A minibinder against a Deinococcus DUF4178 domain-containing protein

The surface that the binder covers on this Deinococcus DUF4178 domain-containing protein consists mainly of strands and their connecting loops, with aromatic rings and methionines lying among charged side chains. The binder is a helical protein of 88 residues.

The target sequence, possibly one domain of the full protein, is: MGPYDFDLILRGGEPPFTGKVLEQLMGLEYRFGDHVTFPDQVFALVEGQWWRMMIDGPMLYLQHWDQAPEACEIPEEDMFWLLRDLGEELSLRGETLTGWSYGERNHVPSLSLNFQNGRQVTFLSIDGDGWSSLEVTRWEISHLK

The starting binder is: SEEEEVARFVELLERVAEKVEDPDIKEIAKFTIDLAKLRGLPPTLKFGLRIAREIEADIEADPGDEDLYEALELIEEALEIAAEAGRR

The two are predicted to dock like this:
Amino acid sequence: MGPYDFDLILRGGEPPFTGKVLEQLMGLEYRFGDHVTFPDQVFALVEGQWWRMMIDGPMLYLQHWDQAPEACEIPEEDMFWLLRDLGEELSLRGETLTGWSYGERNHVPSLSLNFQNGRQVTFLSIDGDGWSSLEVTRWEISHLK
Amino acid sequence: SEEEEVARFVELLERVAEKVEDPDIKEIAKFTIDLAKLRGLPPTLKFGLRIAREIEADIEADPGDEDLYEALELIEEALEIAAEAGRR
């Protein structure tokens, strides 16, 4: 660990996701010059309440959010935060959550949502260069049958 | 205050960008400054960590460049500011 290594810290409350329907999953994806990243902020709508999911180095946020996410632009710097409908892209709208978790996956900070259909969506900071990524994995379905 | 923390963080990153010659560090620093002004200090910590790693790599390539060591001290102070903001 270096002089600026930090322990993982979860910020926010415990979302009551278990047994609830994911109504929307929205990603804010930023673009900077020619860099295109996966979303750096992800917002889940559950029982009419938004929750922000964000990984900022060792700081993992899973917190109440008062409003729907909005796109943002700084065209002078060629910087854009664009909305992505991840719920539609991943066919997860209307699916039932079974839980969530946080920690490290492959030695990087992660936040995960688990679904009744056996899928898991994991948000990763897989690039120690400050860029974000989104990984979709499938929880072993044999346990469901 | 949060406004004073953002101002100090920005000042430190401006000095980092001035001290280094590496255009990749300058580019990330400028981006991070604009992000801090727009959104506050979260989510700036991850980009500050990237800058620190790039400075360390440049030090390995040129260990006699005193400006790089000064830049590393500046980014380390900026990282503490961003980390404290995240802990609140």

Every structure and every effect on binding described here is predicted by computation, not measured. Each design is built on the best design so far and compared with it. Edits are always in the binder, and target residues are identified as such.

1. What does A83Y do in helix 4? It gives a predicted gain and is carried forward. Alanine only grazes target F6 and M59, whereas tyrosine rests against target F6, P58 and M59 and hydrogen-bonds to the backbone of target D7. The ring probably fills nonpolar space that a methyl group leaves open, while its hydroxyl finds a polar partner.

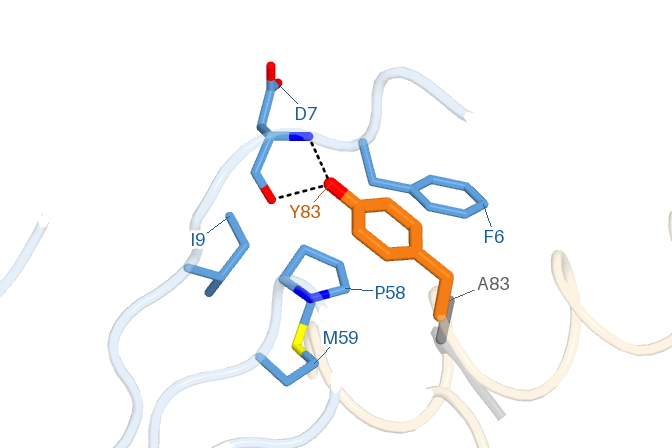
A83Y is shown with the old side chain in gray, the new one in orange, and target F6, D7, I9, P58 and M59 in blue. Here and below, any dashes link polar atoms that lie close in one sampled model; only those that persist from model to model count as bonds in the text.

2. How does R50S, in helix 3, compare? Predicted binding is about the same, and the edit is not kept. Arginine lies against target D129, while the much shorter serine touches target G130 and hydrogen-bonds to its backbone. One loop contact may simply make up for the other.

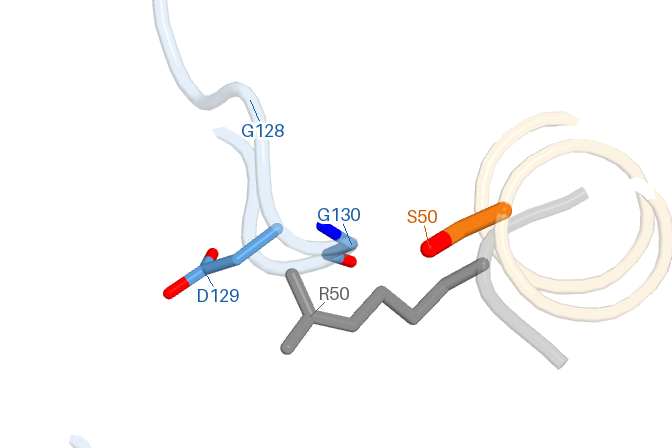
R50S is shown with target G128, D129 and G130.

3. What follows from R87M in helix 4? There is no clear predicted change, so arginine stays. Both residues sit against target I9 and M59 and make a backbone hydrogen bond to target R11. These contacts seem to rely on the main chain and a long, flexible side chain, with little need for charge.

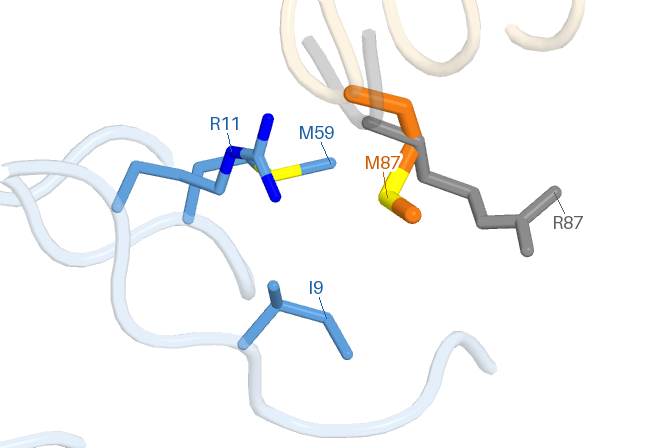
R87M appears beside target I9, R11 and M59.

4. What about L38F + R87H, in helices 2 and 4? The pair leaves predicted binding level and is set aside. Phenylalanine keeps leucine's contact with target I74 but loses target W81, while histidine preserves arginine's contacts with target I9, M59 and R11. Binder K46 also loses a salt bridge to target D40, with no evident net cost.

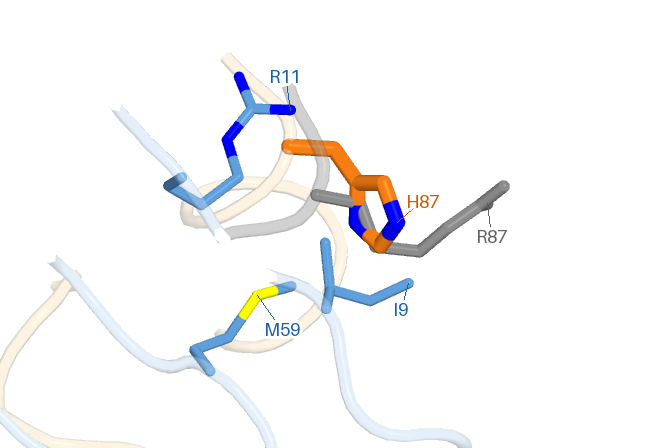
R87H is drawn with target I9, R11 and M59.

5. Does R50M in helix 3 make a difference? It makes little predicted difference and is not adopted. Arginine's contact with target D129 gives way to a glancing one between methionine and target W131. As with serine, the positive charge here appears dispensable in this design.

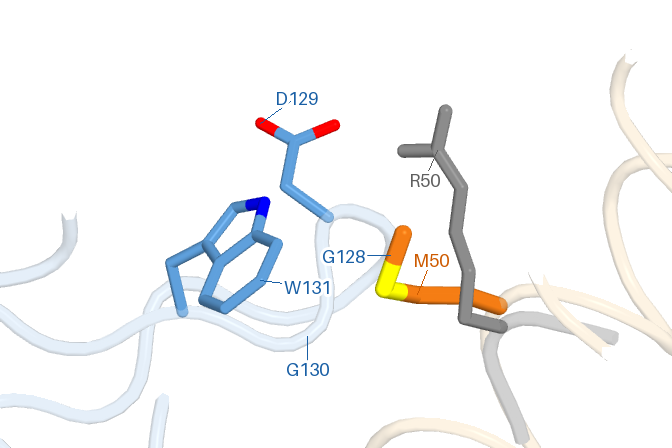
R50M is shown near target G128, D129, G130 and W131.

6. How does R50L fare at the same position? It is a comparable predicted binder, and arginine remains. Leucine trades target D129 for the ring of target W131, which binder I28 now also reaches. That nonpolar pairing is chemically reasonable, yet the position seems to accept quite different side chains about equally.

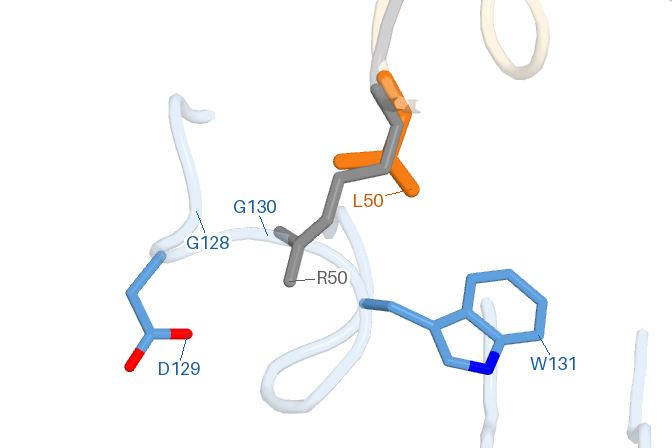
R50L is drawn with target G128, D129, G130 and W131.

7. What happens with L45R in helix 3? The result is a large predicted loss, and leucine is retained. Leucine lies against target P58 and makes a backbone hydrogen bond to target D56. With arginine, the binder cannot be placed reliably, so its new contacts are unknown. A long, charged side chain may fit poorly where the two chains approach so closely.

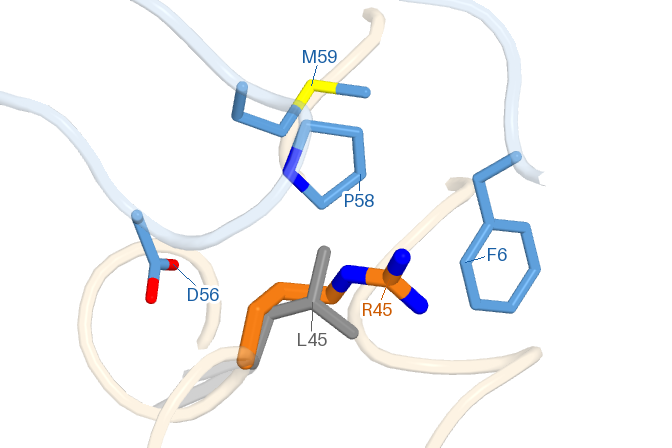
The L45R variant is laid onto the earlier design's pose, with target F6, D56, P58 and M59.

8. What does L38F in helix 2 do alone? Predicted binding is essentially unchanged, so leucine stays. The ring adds target M79 to the existing contacts with target I74 and W81, but binder L35 loses target W81, and binder P43 loses target M54 and D56. Extra bulk seems to redistribute the packing without improving it.

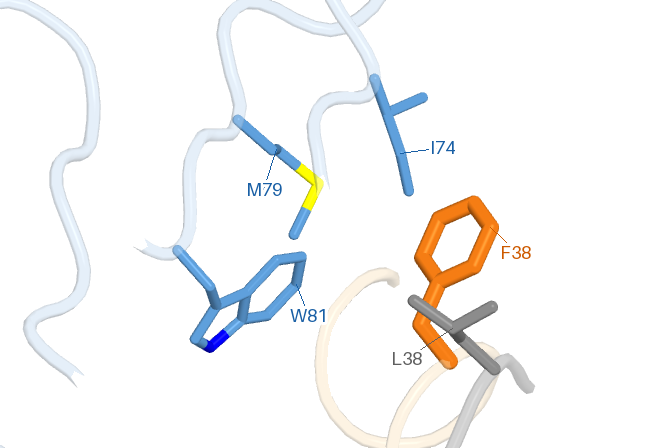
L38F appears with target I74, M79 and W81.

9. How does I28D + R88W turn out, editing helix 2 and the binder's tail? It is a poorer predicted binder, and both edits are dropped. Position 28 has no lasting target contact before or after, and position 88 keeps its backbone hydrogen bond to target R11. Binder E27 loses contact with target F32, but the contacts explain little, and neither edit can be singled out.

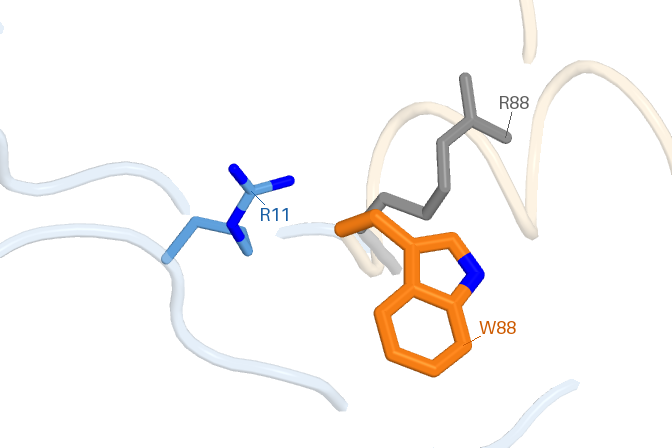
R88W is shown beside target R11.

10. What comes of P42T, in the loop between helices 2 and 3? A predicted gain makes this the best design so far. Proline and threonine both touch target Y61, while nearby binder L45 gains packing against target D56 and some contacts elsewhere disappear. Removing proline's rigid ring may let this version of the loop settle differently, though the contacts offer no clear explanation.

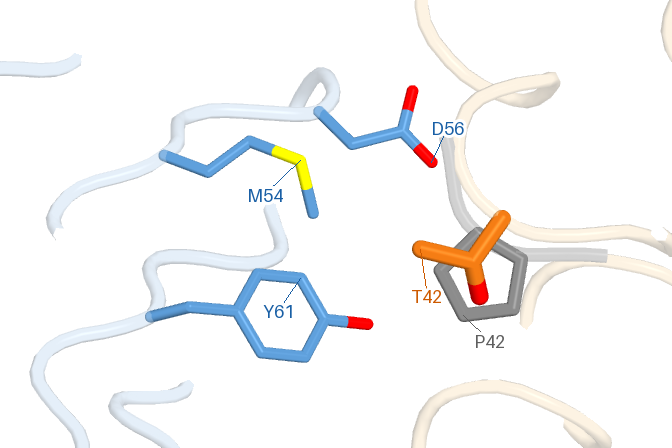
P42T is drawn with target M54, D56 and Y61.

11. What is the effect of R39L + L49V, in helices 2 and 3? Together they bring a predicted loss and are discarded. Leucine at 39 settles against target W81, which arginine only brushes, but the shorter valine at 49 gives up leucine's contact with target Y4. The backbone hydrogen bond from binder T44 to target D56 also goes. These losses may outweigh the new packing, although the separate effects of the edits are unknown.

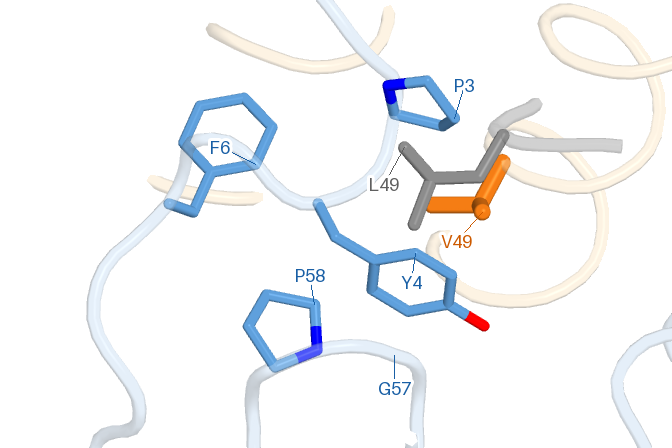
L49V is shown with target P3, Y4, F6, G57 and P58.

12. How does the loop before helix 3 respond to P43G? The design is a better predicted binder, and glycine is carried forward. Proline hardly meets target D56, whereas glycine makes a backbone hydrogen bond to it. Glycine has the backbone NH that proline lacks and can turn more freely, either of which could help it engage the aspartate. Binder R39 also gains a salt bridge with target D40.

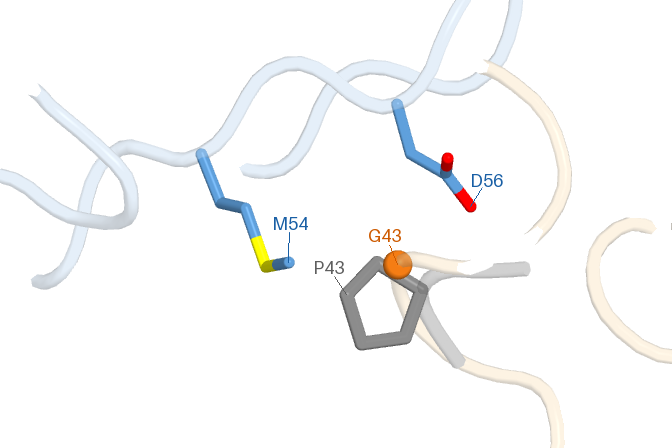
P43G appears beside target M54 and D56.

13. What does G43R do at that loop position? It causes a predicted loss, so glycine stays. Arginine reaches target Q41, M54 and W81, but the backbone hydrogen bond to target D56 disappears, as does the salt bridge between binder R39 and target D40. Taken with proline, this suggests that backbone geometry matters more here than side-chain contact.

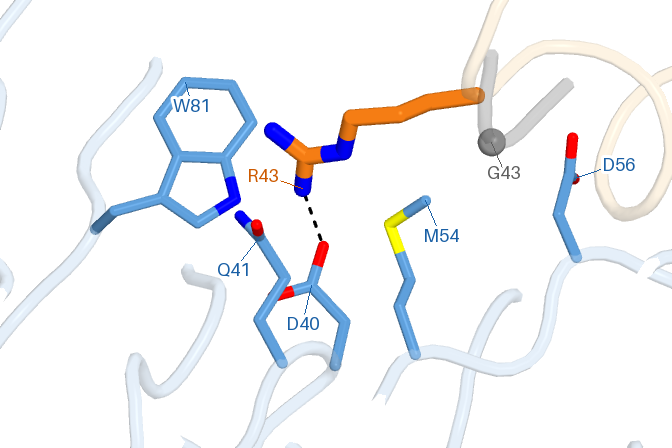
G43R is drawn with target D40, Q41, M54, D56 and W81.

14. Where does D34V in helix 2 rank? It is a better predicted binder and becomes the best design so far. Both side chains lie against target M79, but aspartate also holds a negative charge near target E77. Valine probably relieves that repulsion and suits the nonpolar methionine better. Along the same helix, binder D24 and I28 gain contact with target H35, and binder I28 also meets target F32.

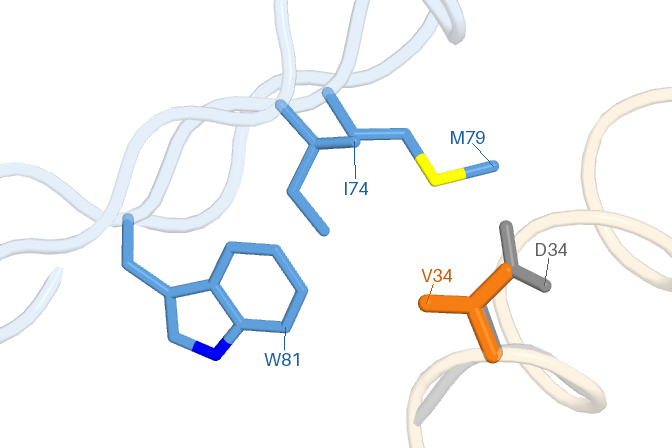
D34V is shown with the old binder laid onto the new pose, beside target I74, M79 and W81.

15. What results from T42P + L79K, which restores the loop proline and alters helix 4? The pair yields a predicted gain, and both edits are kept. Threonine's packing on target Y61 becomes a light touch of proline on target R52, M54, D56 and Y61. Leucine at 79 has no persistent target contact, and lysine only skims target M1. Elsewhere, binder K46 gains packing on target G130 and W131, and binder L35 regains target W81. The benefit may therefore be indirect, and neither edit can take the credit alone. Proline now has glycine as its neighbour, so this loop differs from the one in design 10.

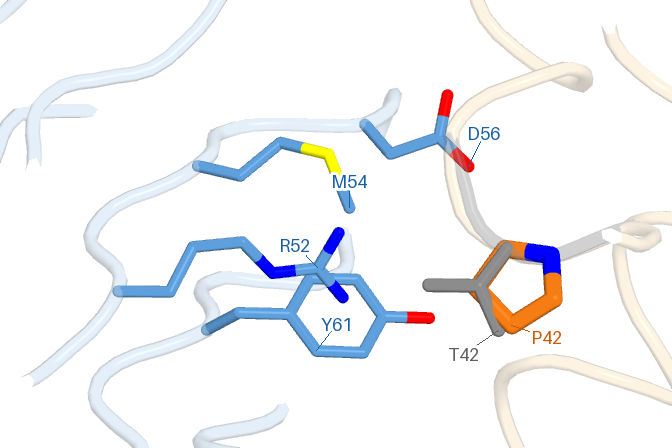
T42P appears with target R52, M54, D56 and Y61.

16. How does K46L in helix 3 perform? It is a far poorer predicted binder, and lysine is retained. Lysine forms a salt bridge with target D40, hydrogen-bonds to the backbones of target D40 and I55, and lies against target D56, G130 and W131. Leucine keeps only a backbone hydrogen bond to target D56 and packing on target W131, while binder L49 and R50 lose their contacts with target D129. This oxygen-rich site appears to need a charged hydrogen-bond donor, which leucine's side chain cannot supply.

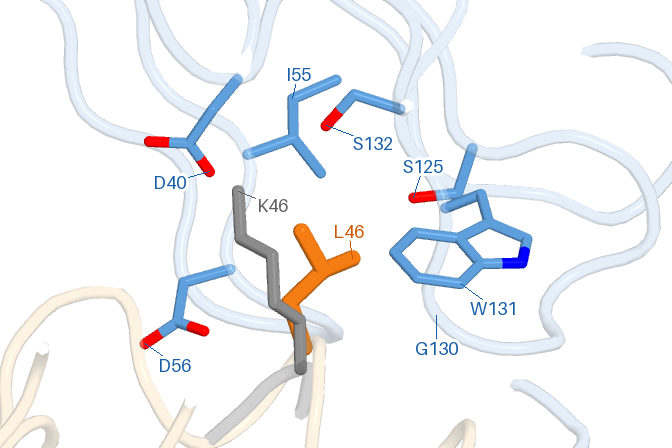
K46L is drawn with target residues including D40, I55, D56, G130 and W131.

The overall best is design 15, a far better predicted binder than the start, with a confidently modelled interface. It carries D34V + P43G + L79K + A83Y, and position 42 is back to proline.

Its sequence is: SEEEEVARFVELLERVAEKVEDPDIKEIAKFTIVLAKLRGLPGTLKFGLRIAREIEADIEADPGDEDLYEALELIEEAKEIAYEAGRR

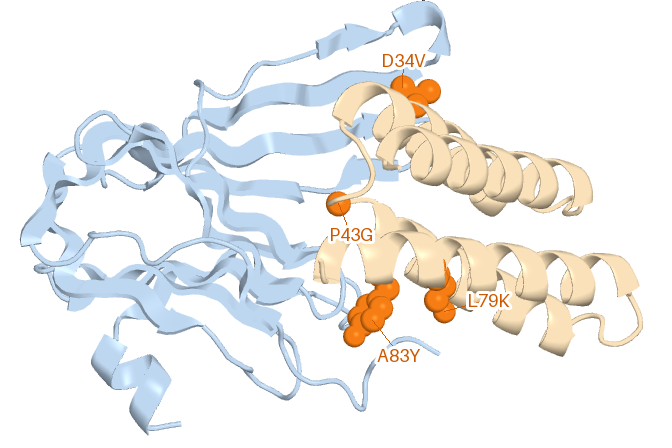
The whole final complex is shown with the target in pale blue, the binder in pale orange, and the side chains that differ from the start as orange spheres.

The predictions favor a binder that fits closely around target D40 and D56. That means lysine at binder position 46 for its salt bridge and hydrogen bonds, leucine at 45, and glycine at 43 for a backbone hydrogen bond. They also favor tyrosine at binder position 83, against target P58 and M59, and a nonpolar residue such as valine at 34, against target M79. Binder I28, F31, L35 and F47 cover the aromatic patch of target Y30, F32, W81 and W131, though none is tested alone. Binder positions 38, 50 and 87 tolerate the replacements tried, while the preferences at 42 and 79 remain unresolved.

The predictions argue most strongly against arginine at binder position 45 and leucine at 46. They also disfavor proline or arginine at 43, an acidic side chain at 34 near target E77, and the pairs I28D + R88W and R39L + L49V.